# Weighing mutations in a minibinder against a RelE/ParE family toxin

The target is a type II toxin-antitoxin system RelE/ParE family toxin.

Target sequence: MTRRGDEVPRPRPWSVRAADRSAGDGWDKLTAQYPEAADRAWVAITSDPRRTDGRQHRLKGQLGSVTVAAEEIEHWQFEVLSGGRLWYGIDDANRTIWITAATIGHPSQTDIGRRRKR

Starting binder sequence: QKSVKEQQEEVIREFEEVLKKNPHLRKVDGNVKLQVQAAVMLQGVSVEEYKAMSDEELLQKMKELLEKLKAKQ

Predicted starting complex, target first:
Amino acid sequence: MTRRGDEVPRPRPWSVRAADRSAGDGWDKLTAQYPEAADRAWVAITSDPRRTDGRQHRLKGQLGSVTVAAEEIEHWQFEVLSGGRLWYGIDDANRTIWITAATIGHPSQTDIGRRRKR
Amino acid sequence: QKSVKEQQEEVIREFEEVLKKNPHLRKVDGNVKLQVQAAVMLQGVSVEEYKAMSDEELLQKMKELLEKLKAKQ
């Protein structure tokens, strides 16, 4: 029973997990350097992991599936910043987004906190 | 006659075989498809170009990358 002051949890949350150490390392580097961009990607993917738009899409052909934890699942890409990429698998059975790789592209001055004031 | 998808599967298997015999060429731990995907993007293919690729165009890129990998053995 939810009481006053209790956190009201999302009823069917996606878990987000690293598929392997290399994926985890890539995610850690992304969050260390661009935490706001990582947060936006995390929210966007977990809000609709199958959205197809200019930032997010399934990989083509046989690259569009991947095996994680002995399950063959859909393999997707999310563009982070200008040129960075987050690759992930969609595991509906466990309601888990598996980060399979993360890269940081060349940062754009408009996408990072550059100094503009004197 | 093999479909384009079956040919892509064969190229991926050949990638995996080369990487098993040549562990020093592995750049991404885990699924070989991640190394193939990363290599496609490193050829200067923009996201827009990638999204516009046909299955046949992707197969051709994958074959080119496989030949480059084999040359490094």
């Amino acid at each position: 029973m939810t009481r006053r002051g209790d956190e009201v949890p999302r009823p069917r949350p996606w878990s987000v997990r690293a598929a392997d150490r290399s994926a985890g390392d890539g995610w850690d580097k992304l969050t260390a350097q661009y935490p706001e961009a990582a947060d936006r990607a995390w929210v966007a993917i977990t809000s609709d992991p199958r959205r197809t738009d200019g930032r997010q899409h399934r990989l083509k052909g046989q690259l569009g599936s991947v095996t994680v934890a002995a399950e063959e699942i859909e393999h997707w890409q999310f563009e982070v910043l200008s040129g960075g990429r987050l690759w992930y698998g969609i595991d509906d059975a466990n309601r888990t987004i598996w980060i399979t790789a993360a890269t940081i592209g060349h940062p754009s001055q408009t996408d990072i906190g550059r100094r503009r004031k004197r | 006659q093999k479909s384009v998808k079956e040919q892509q599967e064969e190229v991926i298997r050949e990638f995996e075989e080369v990487l098993k015999k040549n562990p020093h060429l592995r750049k991404v731990d885990g699924n070989v498809k991640l190394q193939v995907q990363a290599a496609v993007m490193l050829q200067g293919v923009s996201v827009e170009e990638y999204k516009a690729m046909s299955d046949e165009e992707l197969l051709q890129k994958m074959k080119e990358l496989l030949e480059k990998l084999k040359a490094k053995q």

All structures and binding effects here are model predictions, so experiments might show something different.

## Trial 1: K33N

Introduced into the starting binder, K33N is a predicted setback for binding. In helix 2, the binder's Lys33 hydrogen-bonds to the target's Gln62 and Ser65 and lies against Gln62 and Leu63. Asn33 holds no lasting contact, probably because it lacks lysine's reach and charged tip, and the binder's Ile12 and Leu34 also lose some packing. The starting sequence remains the working design.

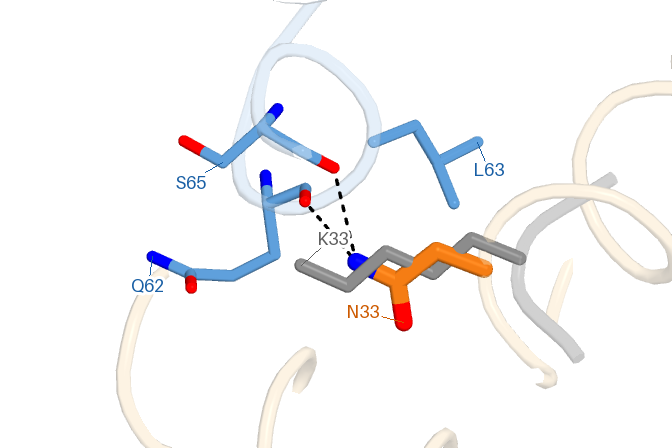
K33N beside the target's Gln62, Leu63 and Ser65, with the old side chain gray, the new one orange and target residues blue. Only one of the repeated predictions is pictured each time, with dashes for its possible hydrogen bonds; the description keeps to bonds found in a majority of the models.

## Trial 2: Y50D

After Y50D, the binder is expected to show a large loss in affinity relative to the working design. Tyr50, in helix 3, rests against the target's His57, Leu59 and Lys60 and hydrogen-bonds to the Lys60 backbone. With aspartate there, the binder cannot be placed reliably on the target. A short, charged side chain is presumably a poor substitute for the broad ring, and Tyr50 stays.

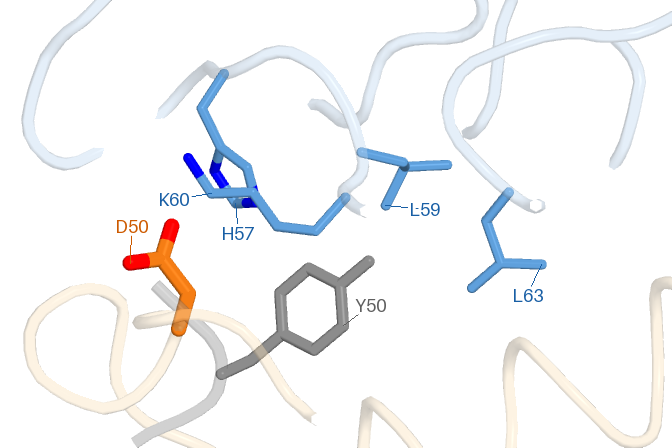
Y50D with the target's His57, Leu59, Lys60 and Leu63.

## Trial 3: Q37V + K51P

For the Q37V + K51P variant, modelled binding is far weaker than that of the working design. Gln37, in helix 2, touches the target's Leu59, Leu63 and Trp87, while Lys51, in helix 3, meets His57 and hydrogen-bonds with Asp53 and Lys60. The variant yields no trustworthy complex. Proline may disrupt helix 3 and valine may be too short, but their effects cannot be separated, and neither is kept.

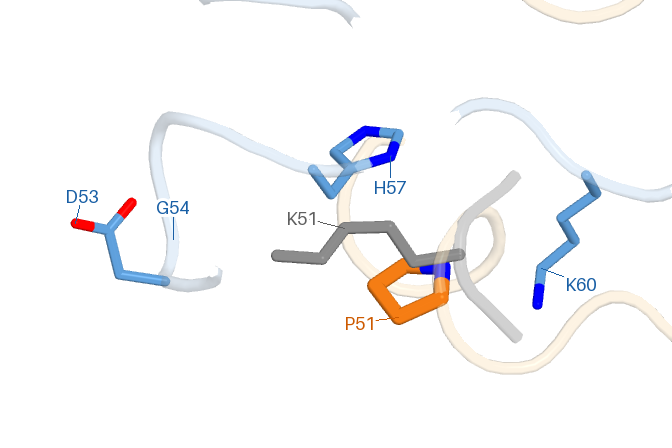
K51P, laid onto the earlier design's pose, near the target's Asp53, His57 and Lys60.

## Trial 4: K51E + L58Q

Introduced together, K51E + L58Q are predicted to be a severe setback for binding. The first reverses a charge beside the target's Asp53. The second puts a polar amide in helix 4, where Leu58 leans on the target's Lys60 and Leu63. No dependable binding geometry emerges, so charge repulsion and lost hydrophobic packing are only possible explanations. Both mutations are dropped.

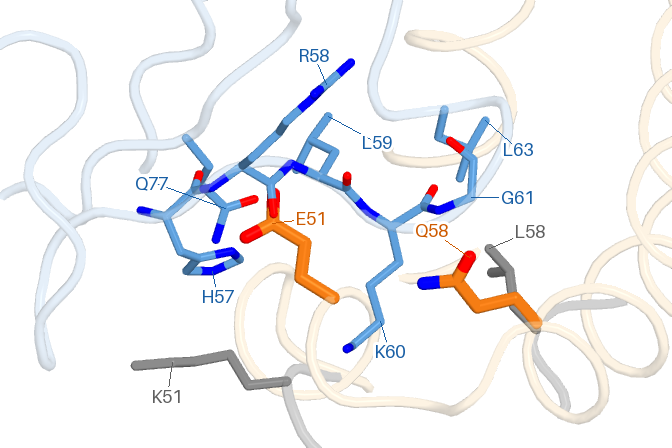
K51E + L58Q, laid onto the earlier design's pose, with the target's His57, Lys60 and Leu63.

## Trial 5: E9R

After E9R, the binder shows a computed gain in affinity over the working design. In helix 1, Arg9 lies against the target's Gln62 just as Glu9 does, while the binder's Leu34, Gln37 and Met41 lose some packing. The contacts therefore do not explain the gain, though the change in charge may contribute. E9R enters the working design.

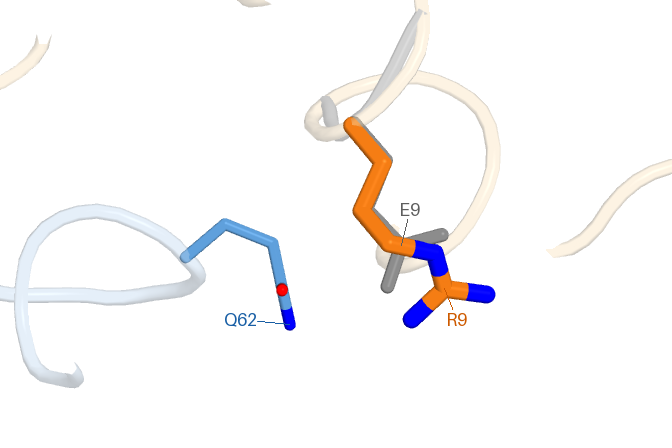
E9R by the target's Gln62, with the old binder laid onto the new pose.

## Trial 6: L42D

The L42D variant is predicted to bind far more strongly than the working design. Leu42, in helix 2, has no stable partner on the target, whereas Asp42 forms a salt bridge with the target's Arg85. The binder's Leu34 also gains packing against the target's Thr100 and Ala101. The likely lesson is that an idle position near a charged target residue can become useful when given the opposite charge. L42D is carried forward alongside E9R.

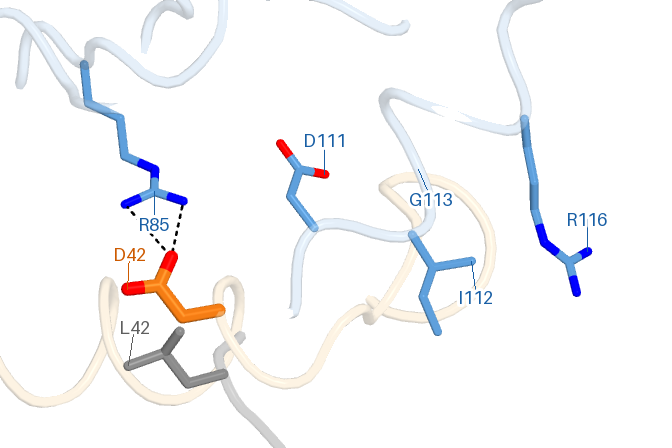
L42D with the target's Arg85, Asp111, Ile112, Gly113 and Arg116.

## Trial 7: I12F

In this binder, I12F is a major setback for predicted binding. Ile12, in helix 1, fits against the target's Gln62 and Leu63, and with phenylalanine the binder's position becomes uncertain. Both side chains are hydrophobic, which suggests that the trouble lies in the size or shape of the ring. Ile12 is retained.

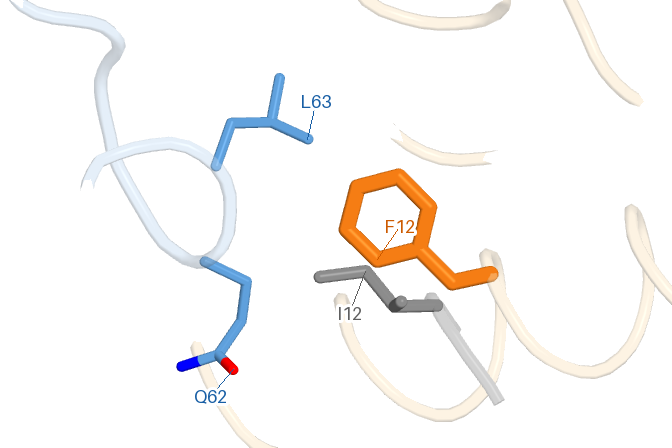
I12F next to the target's Gln62 and Leu63.

## Trial 8: R9K

After R9K, the binder is expected to roughly match the working design in affinity. Lys9 touches the target's Gln62, as Arg9 does. Since the basic residues perform alike and glutamate fares worse, charge may matter more here than the exact shape of the tip. The working design keeps Arg9.

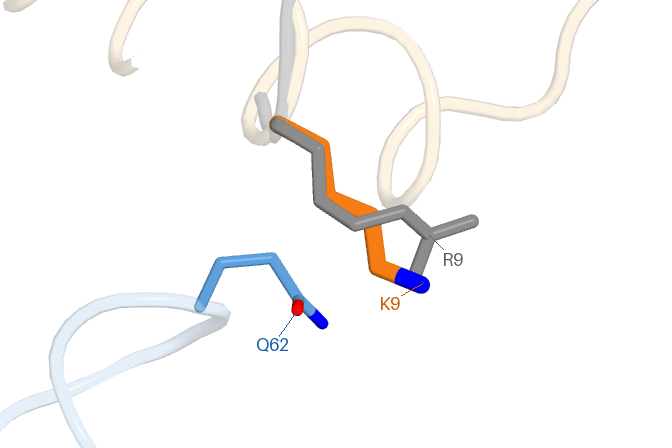
R9K beside the target's Gln62.

## Trial 9: Q37D

For Q37D, computed binding is much weaker than that of the working design. The binder's Gln37 now touches the target's Leu59 and hydrogen-bonds to Gln77. Asp37 keeps only the Leu59 contact, and the binder's Leu34, Met53 and Leu58 lose some packing. Aspartate is shorter, lacks the amide's hydrogen-bond donor and brings a charge next to a leucine, any of which could be costly. Gln37 stays.

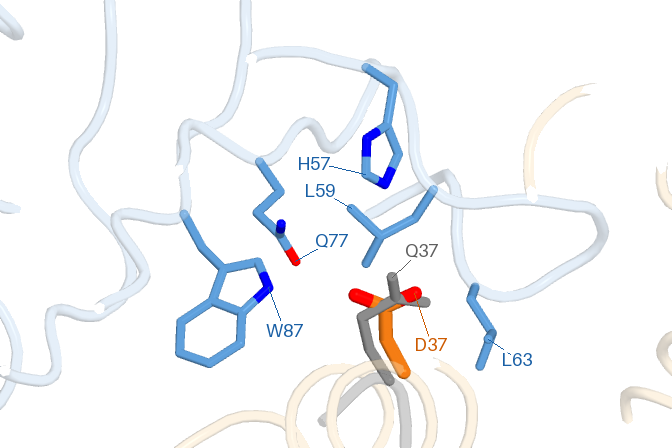
Q37D among the target's Leu59, Leu63, Gln77 and Trp87.

## Trial 10: K33Q

Introduced into the working design, K33Q is a large predicted setback for binding. The binder's Gln33 still meets the target's Leu63 but gives up lysine's hydrogen bonds to the Gln62 and Ser65 backbone. The binder's Ile12 loses its packing too, and new contacts with the target's Ser22, Gly61 and Arg85 evidently do not compensate. Together with K33N, this suggests that a neutral amide cannot replace Lys33, which is kept.

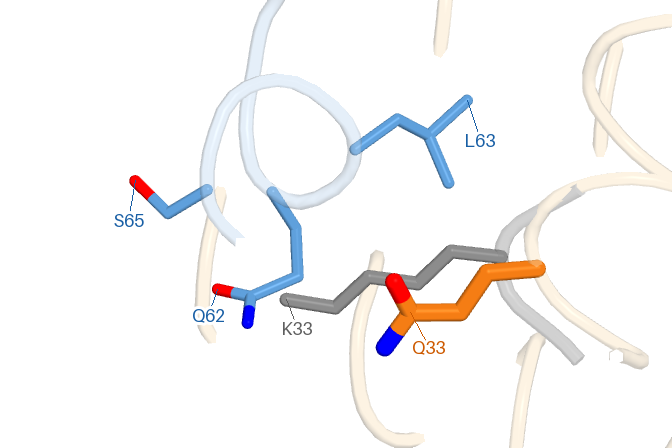
K33Q with the target's Gln62, Leu63 and Ser65.

## Trial 11: V47S + Y50F

After V47S + Y50F, the binder shows a steep loss in modelled affinity relative to the working design. In helix 3, Ser47 trades valine's contact with the target's Gly54 for a hydrogen bond to Glu79. Phe50 preserves the ring packing but has no hydroxyl to bond with the target's Lys60 backbone. The binder's Lys5, Ile12 and Leu34 also shed contacts. Either mutation could be responsible, and both are set aside.

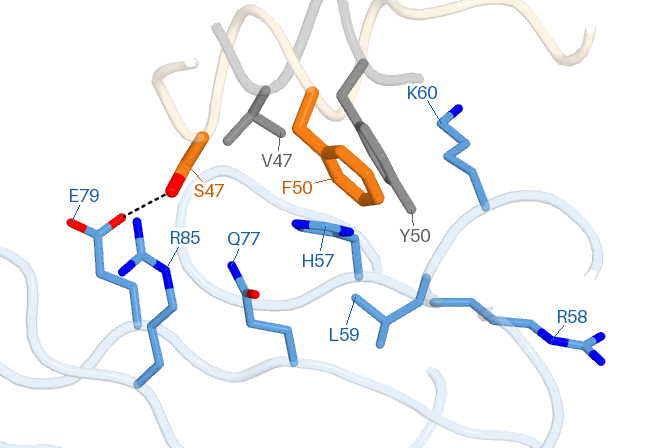
V47S + Y50F near the target's His57, Leu59, Lys60 and Glu79.

## Trial 12: D42T

The D42T variant is expected to bind more weakly than the working design. The binder's Thr42 gives up the salt bridge to the target's Arg85 and finds no steady replacement, while the binder's Leu34 slips off the target's Thr100. This supports the inference that position 42 benefits from negative charge, beyond simply being small and polar. Asp42 remains.

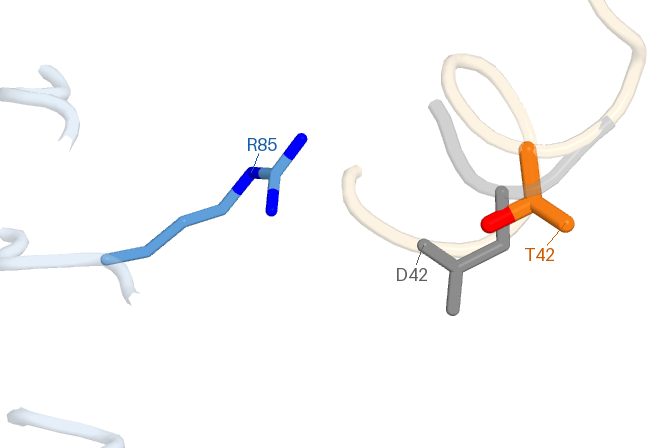
D42T beside the target's Arg85.

## Trial 13: L34F + D42N

Made together, L34F + D42N are a heavy setback for predicted binding. In helix 2, Phe34 covers the same target residues as leucine: His75, Trp87, Thr100 and Ala101. Asn42 reduces the salt bridge with the target's Arg85 to a hydrogen bond, and the binder's Ile12 parts from the target's Leu63. A penalty for lost charge would agree with D42T, but the bulkier ring may share the blame. Neither mutation is adopted.

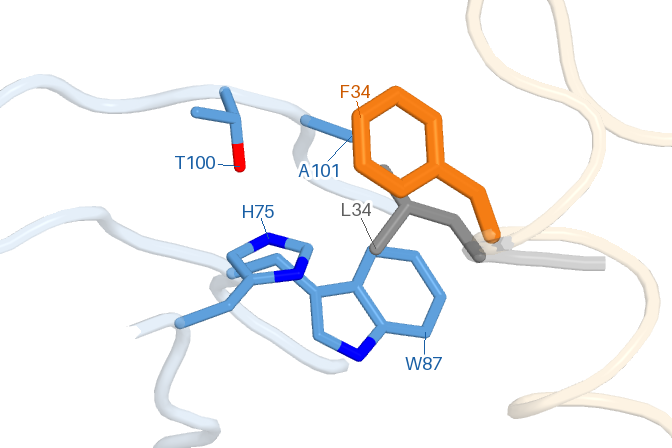
L34F with the target's His75, Trp87, Thr100 and Ala101.

## Trial 14: D55G

After D55G, the binder is predicted to fall far below the working design in affinity. Asp55, in helix 4, only grazes the target's Gly61. Glycine loses that touch, and the binder's Leu34 leaves the target's Thr100, but these changes seem too small to explain the result. Glycine's flexibility may instead destabilize the helix. Asp55 is retained.

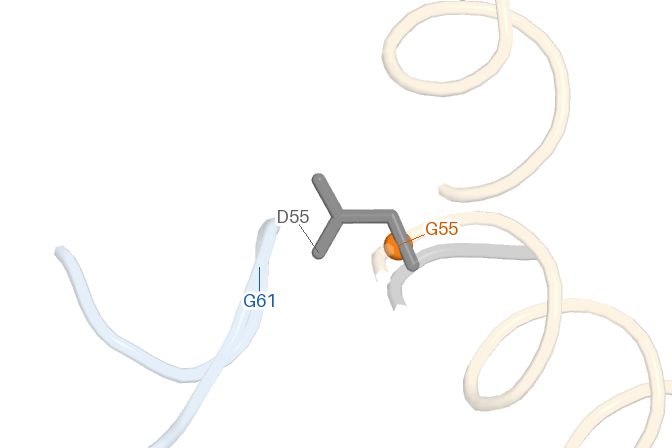
D55G near the target's Gly61.

## Trial 15: Q8V

For Q8V, modelled binding is weaker than that of the working design. Gln8, in helix 1, lies against the target's Gln62 and hydrogen-bonds to its backbone, whereas Val8 can only pack. The binder shifts, and its Lys5, Arg9 and Ile12 lose their packing against Gln62, although its Lys5 and Lys33 gain hydrogen bonds. Gln8 appears to help hold helix 1 in place, and it stays.

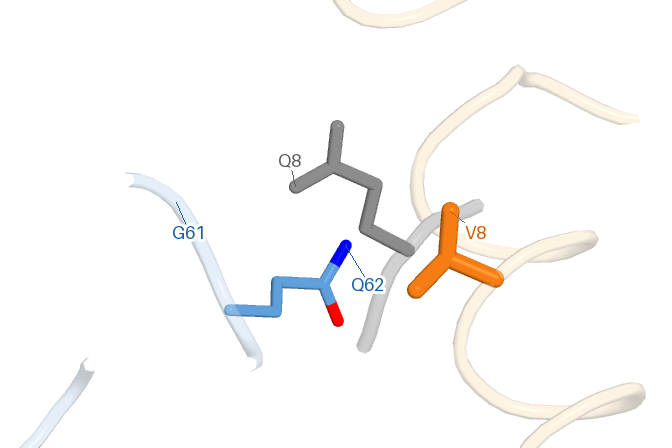
Q8V by the target's Gly61 and Gln62.

## Trial 16: L34E + V40I

Introduced into this binder, L34E + V40I are a predicted improvement for binding. Glu34 keeps leucine's packing against the target's His75, Trp87, Thr100 and Ala101 and adds hydrogen bonds to His75 and Thr100. Also in helix 2, Ile40 just brushes the target's Leu63, whereas valine has no lasting contact. The binder's Val28 gains the target's Thr103, and the binder's Leu58 loses Leu63. The new hydrogen bonds may help, but neither mutation is tested alone. Both join the working design.

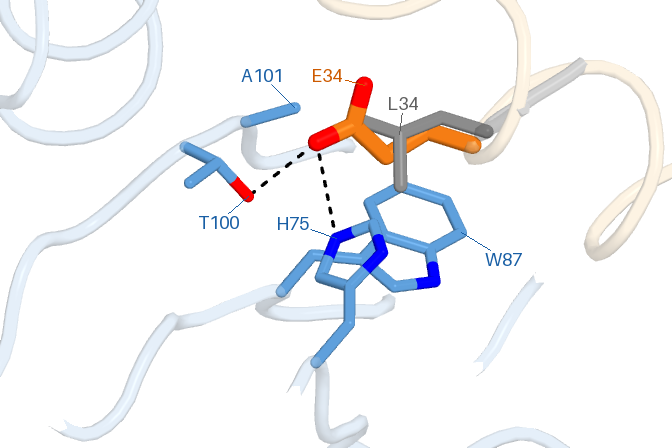
L34E with the target's His75, Trp87, Thr100 and Ala101.

## Trial 17: K5R

After K5R, the binder's computed affinity is about level with that of the working design. In helix 1, Arg5 keeps lysine's contact with the target's Gln62 and extends to Gly61. The charge is unchanged and the extra contact seems to add little, so Lys5 is kept.

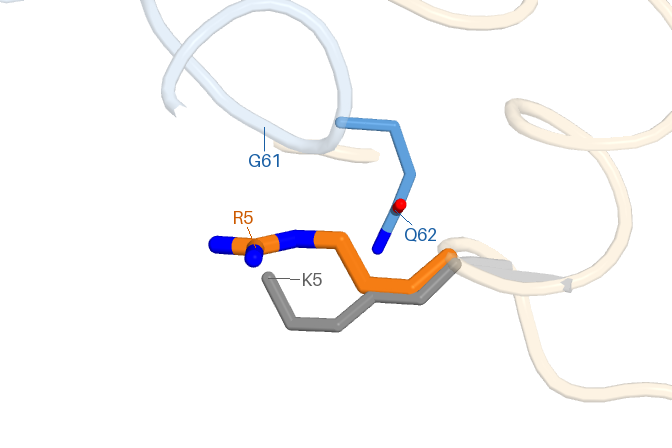
K5R alongside the target's Gly61 and Gln62.

## Trial 18: E34V

For E34V, predicted binding is on par with that of the working design. The binder's Val34 touches the target's Trp87 and Ala101 but loses His75 and Thr100, hydrogen bonds included. Elsewhere in the binder, Gln37 and Met41 gain packing while Val28 and Asn31 lose some. Glutamate's hydrogen bonds thus look dispensable, either because repacking offsets their loss or because Ile40 supplies much of the earlier gain. Glu34 stays.

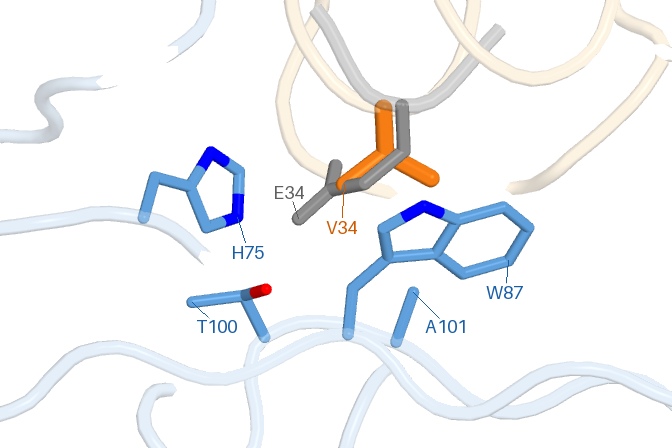
E34V with the target's His75, Trp87, Thr100 and Ala101.

## The final design

The best design of the series carries E9R + L34E + V40I + L42D. It is predicted to bind far more strongly than the starting binder, and its interface is modelled with confidence.

Final binder sequence: QKSVKEQQREVIREFEEVLKKNPHLRKVDGNVKEQVQAAIMDQGVSVEEYKAMSDEELLQKMKELLEKLKAKQ

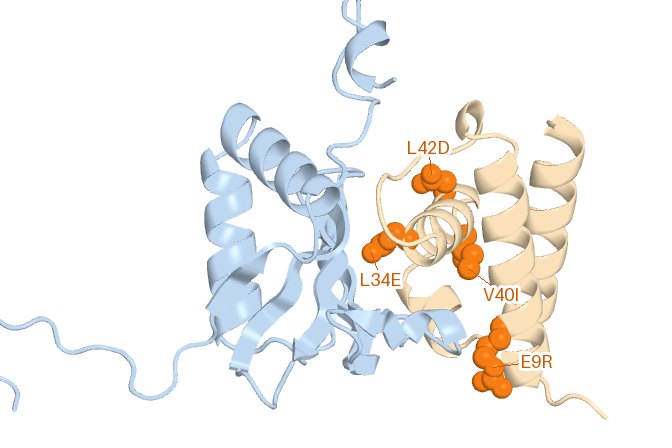
The whole final complex, with the target pale blue, the binder pale orange and the side chains that differ from the start as orange spheres.

## What this target wants from a binder

The predictions favor a binder that grips the target from His57 to Ser65, combining close packing with hydrogen bonds to the backbone. Around the target's Gln62 and Leu63, that calls for glutamine at binder position 8, isoleucine at 12 and lysine at 33. Around the target's Leu59 and Lys60, it calls for tyrosine at 50 and glutamine at 37, which also reaches the target's Gln77. The binder's Val47, Lys51 and Leu58 seem worth preserving, though each is changed only in combination.

The models also prefer an acidic side chain at binder position 42, facing the target's Arg85, and a basic one at 9. Position 5 accepts lysine or arginine, and with isoleucine at 40, position 34 accepts glutamate or valine.

The predictions argue against neutral residues at 33 or 42, aspartate at 37 or 50, valine at 8 and a bulky ring at 12. They also counsel caution with helix-weakening residues, even at a position such as 55 that hardly meets the target.